Antibody Fv substitutions against a CRISPR ring nuclease domain protein

The target is CRISPR system ring nuclease SSO2081-like domain-containing protein: MPGILNPVTAACDQGYVPDEIWVLSNPGVAEYVAKATDRFEVIVDAYGGDADVSVHDLDDETDFPDIIEFYRSTIEAARETGDTIAVDVTPGRKFMSAIAFQAGFKFDADHVFYFHRKAGGYYGQFYAEIPRTATDLIDFKEVL

The starting Fv, with each chain numbered sequentially: VH: QITLKESGPTLVKPTQTLTLTCTVSGFSLTRKKVHWIRQPPGKALEWLGVIQGAGFTKYNAAFMSRLTITKDNSKNQVVLTMNNMDPVDTATYYCARRLSATRALAYWGQGTLVTVSS VL: DIQMTQSPSSLSASVGDRVTITCKASQDYSNSVAWYQQKPGKAPKLLIYDVSTRQTGVPDRFSGSGYGTDFTFTISSLQPEDIATYFCQQDFLGRFTFGQGTKLEIK

Predicted structure:
């Protein structure tokens, strides 16, 4: 749970408070995603925002064409309306993070975020429980 | 003011395709979701599906083989297409929209009764 | 696939009675339960969302509560105008599921 929530919380804490959150789900993580989407609304509200959360369901976690289309369609729709666009590569399996990273660059998202814990002792902790000096929200669009 | 209004045929013959249009006002289809729900006379509400701002759809598994939801953002229209209609599909069909940050349907059309019979 | 099992299917009560309707979700996915009132020939009307939050303009006698998979809708003092069918609804990943409905009648 912290893995999917902490990047959103850290982004909000830095002043990026989303109006829309799009989440990619598959059967193996559907329950995890359902609970996480419930919490996104609470987190964004705590930072003075009001986010609309949408979920796209994959039939299988390796449906790569559908994964790529998810990022293309959501990023392009957001760009059409002039929105600031962020892709989070923190949660998910290694191949999912790799695809999200590439999609963020290929479709020219404004940010490609990774939530970094500077010390291993904070694994599995929520953002509010971690000292700010032990966290870093990395934006790959700024450092690469 | 947010409004939704269903339009289309009120009588369809078995095996024909039903096409219903939901015309919306007071919000943008480019960002907001629109749901379709039906209710057979005297029976429970049945969720049919949703079309989302980026155009992704979700369908009730019981109907997904014959159900398509599309939209035209510039015309403020959402279109329900249901193939191979049967008398059991006789129902009032609603389009609806949720409250912004909640997962509840606050805005409903008045509904349109579609009768499927010979 | 989420199922919402609503009970009872019908209920008769007197004006002034406390009325309770329950819904049980097949799985504990979220706290996005809503309750609707539907009068004959009308579209459903949202009363309660997010388990316990009353929609604007809804009288105080209507309330909701629940935790996990068990959710309750209460009318604290039944009024004649409360004759209707009531439905619960849950959201799972943007897919909605409605309960079977409870027909409420005055004795």
């Amino acid at each position: 749970m912290p893995g999917i929530l902490n990047p959103v919380t850290a982004a909000c804490d830095q002043g990026y408070v989303p109006d829309e959150i799009w989440v990619l789900s598959n059967p193996g993580v559907a329950e995890y995603v359902a609970k996480a989407t419930d919490r996104f609304e609470v987190i964004v509200d705590a930072y003075g925002g009001d986010a609309d959360v949408s979920v796209h369901d994959l039939d299988d976690e390796t449906d790569f064409p559908d994964i790529i289309e998810f990022y293309r369609s959501t990023i392009e729709a957001a760009r059409e309306t002039g929105d600031t666009i962020a892709v989070d590569v923190t949660p998910g399996r290694k191949f999912m993070s790799a695809i999200a990273f590439q999609a963020g660059f290929k479709f020219d998202a404004d940010h490609v975020f990774y939530f970094h814990r500077k010390a291993g002792g904070y694994y599995g902790q929520f953002y509010a429980e971690i000292p700010r000096t032990a966290t870093d929200l990395i934006d790959f669009k700024e450092v690469l | 003011q947010i409004t939704l209004k269903e339009s289309g045929p009120t009588l369809v013959k078995p095996t024909q395709t039903l096409t219903l249009t939901c015309t919306v006002s007071g919000f943008s289809l480019t960002r907001k979701k629109v749901h379709w729900i039906r209710q057979p006379p005297g029976k429970a509400l049945e969720w049919l599906g949703v079309i989302q701002g980026a155009g992704f759809t979700k369908y009730n598994a019981a109907f997904m083989s014959r159900l398509t939801i599309t939209k035209d953002n510039s015309k403020n229209q959402v279109v329900l297409t249901m193939n191979n209609m049967d008398p059991v599909d006789t129902a009032t069909y609603y389009c609806a929209r949720r409250l912004s940050a909640t997962r509840a349907l606050a805005y409903w059309g008045q509904g349109t009764l579609v009768t499927v019979s010979s | 696939d989420i199922q919402m099992t609503q009970s009872p299917s019908s209920l008769s009560a007197s004006v002034g009675d406390r009325v309770t309707i329950t819904c049980k979700a097949s799985q504990d996915y979220s706290n996005s339960v809503a309750w609707y009132q539907q009068k004959p020939g009308k579209a459903p009307k949202l009363l309660i969302y997010d388990v316990s939050t009353r929609q604007t303009g809804v009288p105080d006698r209507f309330s909701g509560s629940g935790y996990g998979t068990d959710f309750t809708f209460t009318i604290s003092s039944l009024q004649p105008e409360d004759i209707a069918t009531y439905f619960c609804q849950q959201d799972f990943l943007g897919r909605f599921t409605f309960g079977q409905g409870t027909k409420l009648e005055i004795k």

Every structure and outcome here is a computed prediction about the interface, and none is a laboratory measurement.

1. Heavy Lys58 forms a salt bridge with target Asp57 and a hydrogen bond to the Val55 backbone, while light Phe92 rests on target Ala30 and Ala34. Does heavy K58M + light F92L cost us anything in binding? Yes, predicted binding falls sharply. The mutant has no reliable placement on the target. Losing the charge pair may be responsible, though the smaller light side chain could also matter.

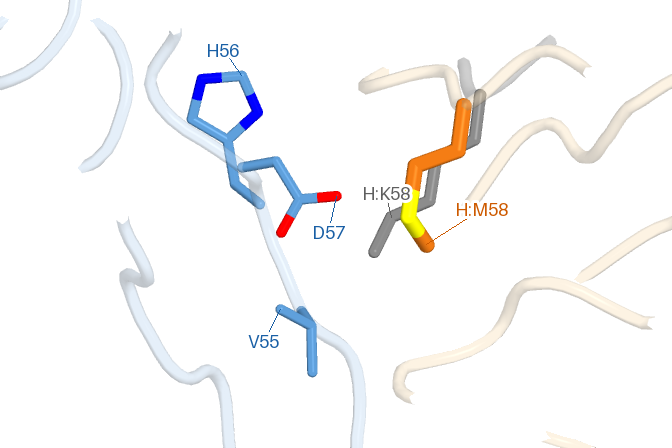
Heavy K58M beside target Val55, His56 and Asp57, with the old side chain gray, the new one orange and target residues blue. These views use one predicted model apiece and draw its polar contacts as dashes; some don't hold up in repeat predictions, and the text doesn't count them.

2. Heavy Ala101 only grazes target Glu41, Asp50 and Ala51, and heavy Arg103 pairs with target Asp38. Is heavy A101G + R103K predicted to improve on the start? Yes, greatly, and it becomes the working design. The heavy Gly101 backbone hydrogen-bonds to target Asp52, whose salt bridge passes from heavy Lys33 to Lys32. Heavy Lys103 reaches target Thr37, Asp38 and Glu41. Glycine may let the loop settle closer while lysine fits between the helix's acids, but neither is tested alone.

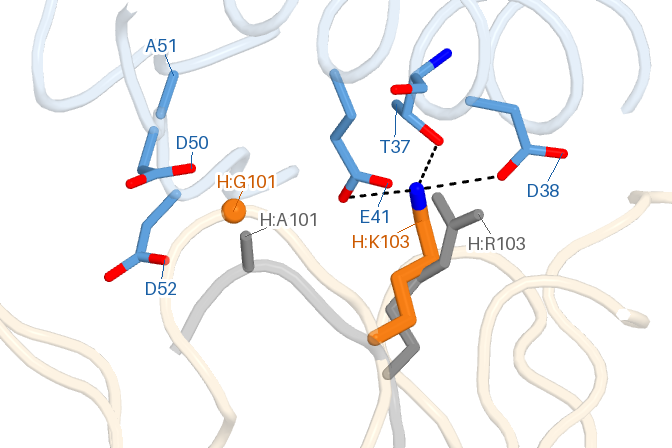
Heavy A101G + R103K with target Thr37, Asp38, Glu41 and Asp52.

3. Heavy Arg31 lies against target Thr81 and pairs with Asp83, while light Arg95 pairs with target Asp57. Is binding diminished in heavy R31N + light R95L? Yes, it is predicted to be severely diminished. No dependable complex emerges, plausibly because both substitutions remove positive partners for target acids.

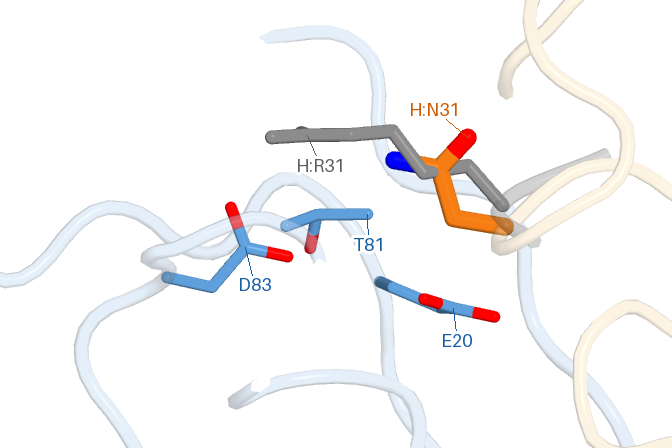
Heavy R31N, overlaid on the earlier design's pose, near target Glu20, Thr81 and Asp83.

4. Heavy Gln52 sits against target Trp22. What verdict would you give heavy Q52T? Favourable: predicted binding goes up, and we carry it forward. Threonine keeps the tryptophan contact. Heavy Lys32 switches from target Asp52 to Asp50, the heavy Lys33 backbone bonds to target Asp52, and heavy Ala54 leaves target Trp22 and Thr74. A shorter, less flexible side chain may be easier to seat beside the ring.

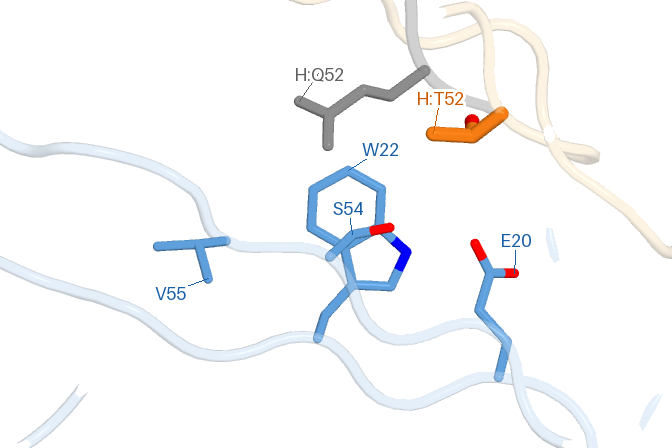
Heavy Q52T with target Glu20, Trp22, Ser54 and Val55.

5. Heavy Thr52 touches target Trp22, heavy Arg98 now engages target Asp50, Ala51 and Asp52, and heavy Lys103 holds target Thr37 and Glu41. Do we give up any binding with heavy T52Q + R98Q + K103R? Yes, modelled binding drops. Heavy Gln52 and Arg103 both engage the target, but heavy Gln98 finds no lasting partner. Its lost charge may contribute, as may reversing two earlier substitutions.

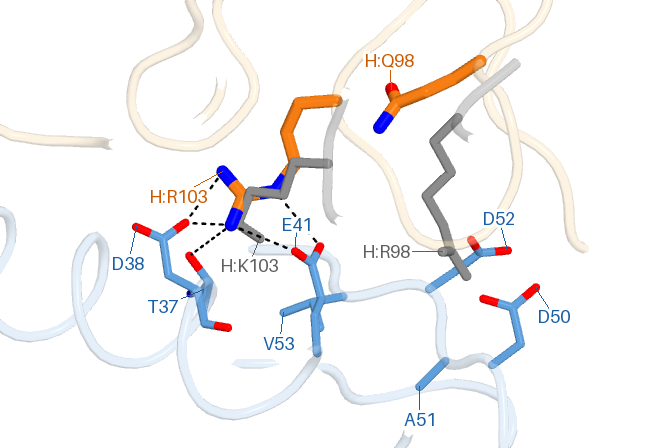
Heavy R98Q + K103R with target Thr37, Asp38, Glu41, Asp50 and Asp52.

6. Heavy Thr30 and Gly53 make no consistent contact, and light Asp50 just brushes target Val42. Would you expect heavy T30R + heavy G53T + light D50G to beat the working design? It is a predicted improvement, and all three substitutions stay. Heavy Arg30 leans on target Thr81, heavy Thr53 hydrogen-bonds to target Glu20, and heavy Lys32 returns to target Asp52. Light Gly50 has no stable partner, but shedding an acid may suit this acidic surface. The credit cannot be divided.

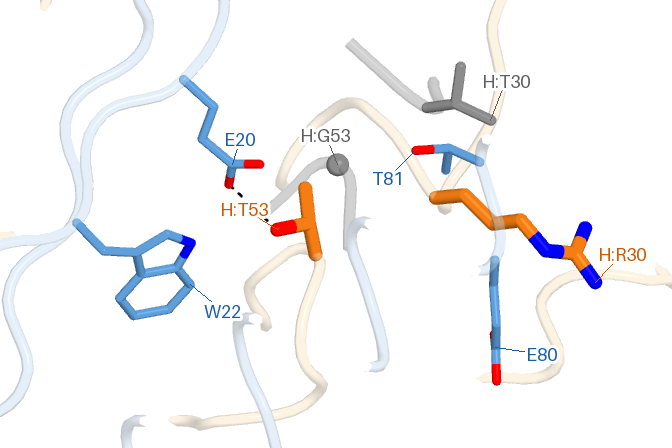
Heavy T30R + G53T with target Glu20, Trp22, Glu80 and Thr81.

7. The heavy Gly101 backbone bonds to target Asp52, and light Ser30 bonds to target Asp38. Is binding weakened by heavy G101S + light S30P? Yes, greatly, in the prediction. Both new residues merely skim the target, and both hydrogen bonds disappear. Proline has no hydroxyl to offer, and serine may disfavour a loop shape that glycine allows.

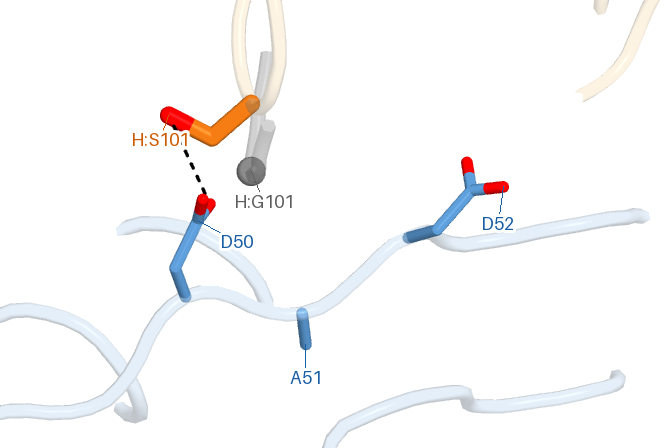
Heavy G101S with target Asp50, Ala51 and Asp52.

8. Heavy Lys103 hydrogen-bonds to target Thr37 and bridges Asp38 and Glu41. How would you judge heavy K103F? Very unfavourable: computed binding plunges. No trustworthy bound arrangement is found, and this single substitution accounts for it. An uncharged ring presumably cannot satisfy the acids that surround the lysine.

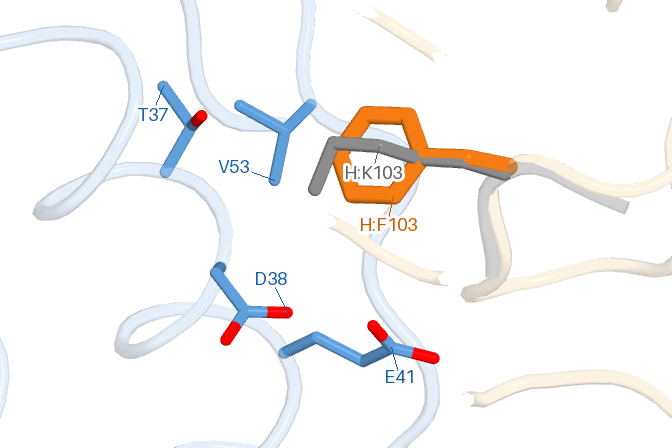
Heavy K103F with target Thr37, Asp38, Glu41 and Val53.

9. Heavy Phe56 nestles against target Trp22, His56 and Ser73, heavy Lys103 holds its acidic site, and light Leu93 covers target Ala30, Val33, Ala34 and Val55. Is there a price for heavy F56Y + heavy K103S + light L93S? Yes, a large loss of predicted binding. The mutant cannot be placed with confidence. The serines give up charge and hydrophobic bulk, a likely cause, while tyrosine's own effect remains unknown.

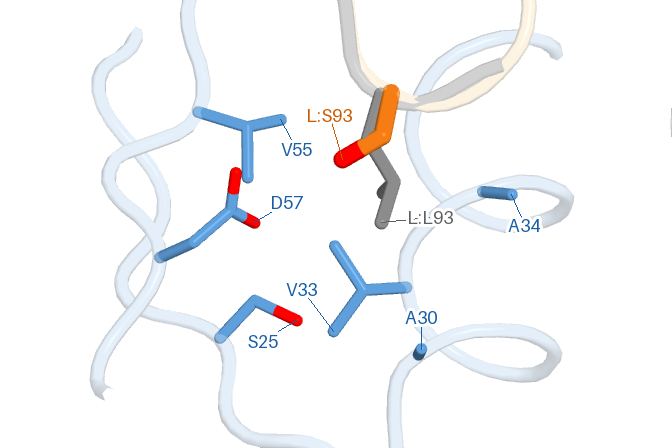
Light L93S, overlaid on the earlier design's pose, with target Ala30, Val33, Ala34 and Val55.

10. Heavy Lys33 bonds to target Ser54 and the Val53 backbone, heavy Gly101 bonds to target Asp52, and light Ser32 grazes target Asp38. Is heavy K33H + heavy G101Y + light S32G predicted to be an advance? No, it is a long step backward. The complex is too uncertain to read contacts from, but both heavy substitutions could disrupt hydrogen bonding along the same target strand.

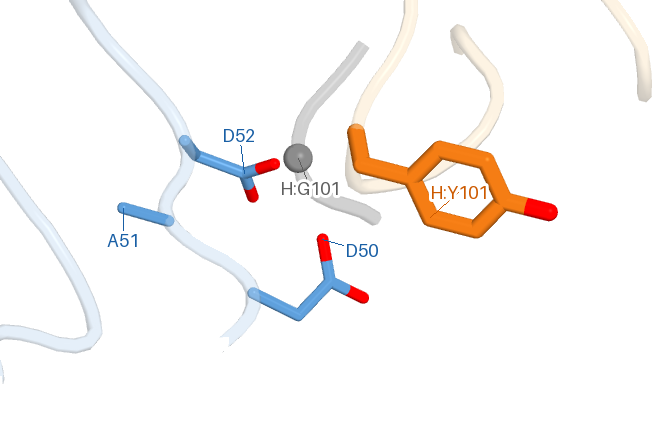
Heavy G101Y with target Asp50, Ala51 and Asp52.

11. Heavy Lys33 and Gly101 hold that strand, while heavy Thr53 bonds to target Glu20. Is binding reduced in heavy K33I + T53R + G101R? Yes, it is modelled as far weaker. Heavy Arg53 gains salt bridges to target Glu20 and Asp83, and heavy Arg101 to target Asp45 and Asp50. However, heavy Ile33 hardly reaches target Ser54, and heavy Phe56 leaves target Trp22. The new charge pairs apparently cannot make up for the disturbed fit.

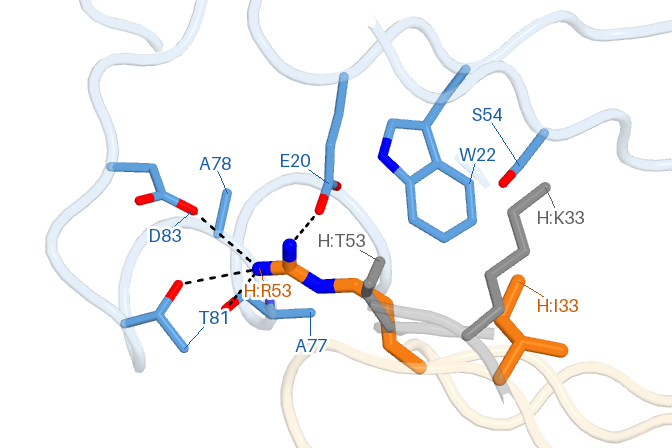
Heavy K33I + T53R with target Glu20, Trp22, Ser54, Thr81 and Asp83.

12. Heavy Ala54 again lies against target Trp22 and Thr74, and heavy Lys58 engages target Val55 and Asp57. What is your verdict on heavy A54V + K58L? Unfavourable: predicted binding goes down steeply. Valine keeps only the tryptophan contact, and leucine scarcely meets the aspartate. As in the first mutant, the loss of heavy Lys58 is a suspect, though again it has company.

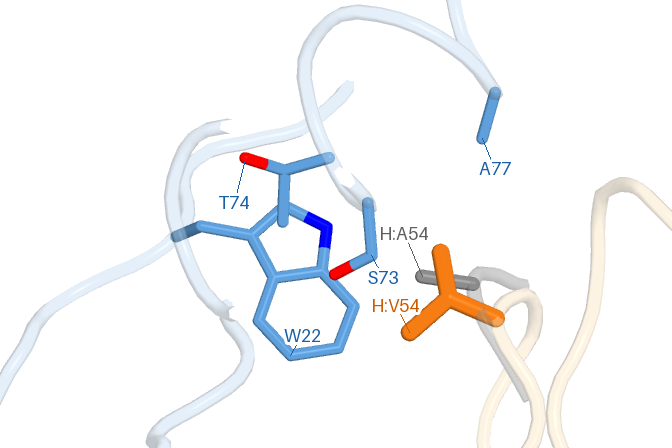
Heavy A54V with target Trp22, Ser73, Thr74 and Ala77.

13. Heavy Arg31 holds target Thr81 and Asp83, and light Tyr29 rests on target Glu31. Does heavy R31Q + light Y29F cost us binding? Yes, the computed loss is large. Light Phe29 preserves its contact, but heavy Gln31 abandons both partners and only brushes target Asp52, which points toward the missing arginine.

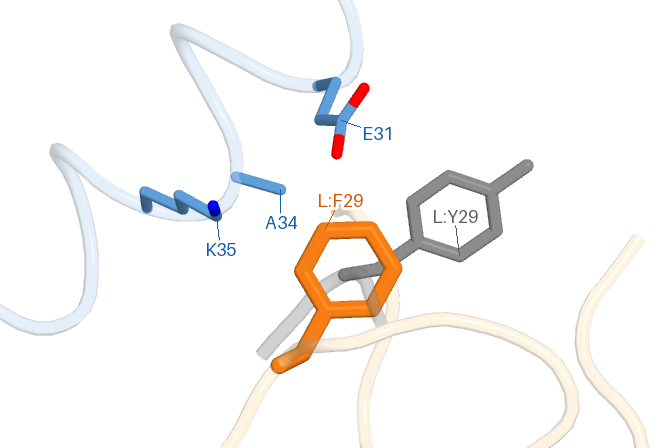
Light Y29F with target Glu31, Ala34 and Lys35.

14. In the working design, light Tyr29 still lies on target Glu31. Is light Y29F alone predicted to be an improvement? No, it is roughly equal, so tyrosine stays. Phenylalanine makes the same contact, and heavy Arg30 picks up a salt bridge to target Glu80. The hydroxyl seems dispensable, leaving heavy R31Q as the likely cause of the previous loss.

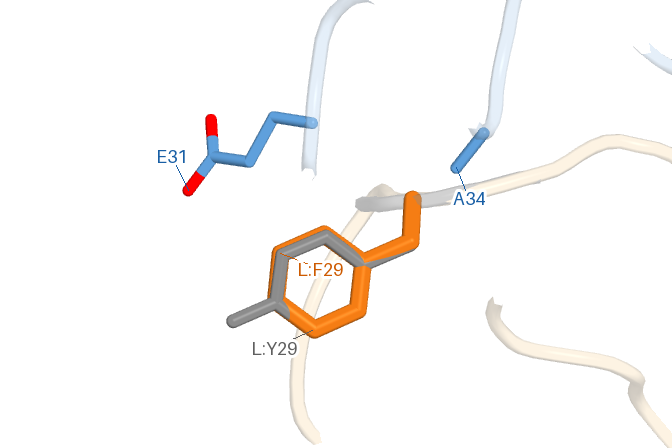
Light Y29F with target Glu31 and Ala34.

15. Heavy Arg98 now makes only glancing contact with target Val53. Is binding diminished in heavy R98D? Yes, predicted binding is greatly diminished. The new aspartate sits near target Asp52, which loses its bonds to heavy Lys32 and Gly101 while pairing with heavy Lys33. Repulsion probably rearranges the site, so charge can matter even where direct contact is slight.

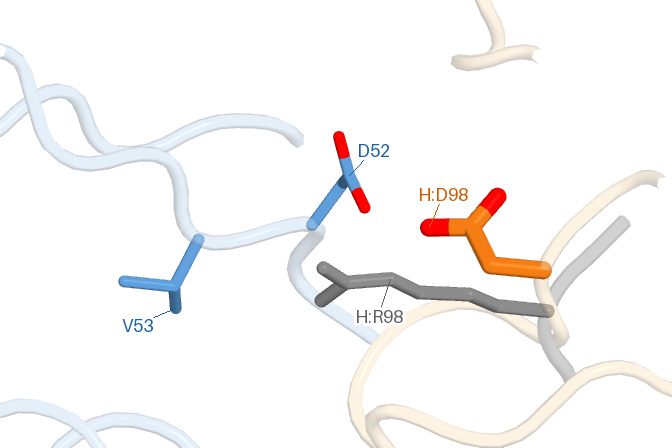
Heavy R98D with target Asp52 and Val53.

The best design overall is the sixth mutant, predicted to bind far better than the start. It carries heavy T30R + Q52T + G53T + A101G + R103K and light D50G: VH: QITLKESGPTLVKPTQTLTLTCTVSGFSLRRKKVHWIRQPPGKALEWLGVITTAGFTKYNAAFMSRLTITKDNSKNQVVLTMNNMDPVDTATYYCARRLSGTKALAYWGQGTLVTVSS VL: DIQMTQSPSSLSASVGDRVTITCKASQDYSNSVAWYQQKPGKAPKLLIYGVSTRQTGVPDRFSGSGYGTDFTFTISSLQPEDIATYFCQQDFLGRFTFGQGTKLEIK

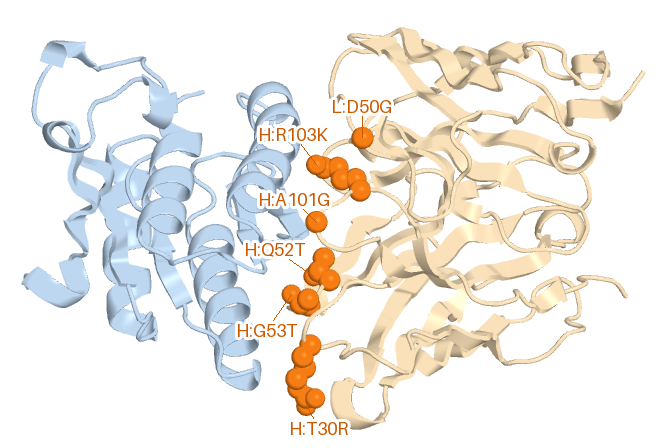
The final complex, with the target pale blue, the binder pale orange and side chains that differ from the start as orange spheres.

What, then, does this target want? The predictions favour well-placed positive side chains facing its acids: heavy Lys103 at target Asp38 and Glu41, heavy Arg31 at target Asp83 and, on evidence from combined substitutions only, heavy Lys58 and light Arg95 at target Asp57. Along the target strand from Asp52 to Ser54, they favour lysine at heavy 33 and glycine at heavy 101, though neither is tested alone.

Around target Trp22 and Glu20, the preferred design has compact threonines at heavy 52 and 53, beside heavy Ala54 and Phe56. Hydrophobic light Phe92 and Leu93 cover the helix around target Ala34, and light 29 accepts tyrosine or phenylalanine. The predictions argue against an acid at heavy 98, phenylalanine at heavy 103, neutralising the established salt bridges, and counting on extra arginines to repay lost hydrogen bonds and packing.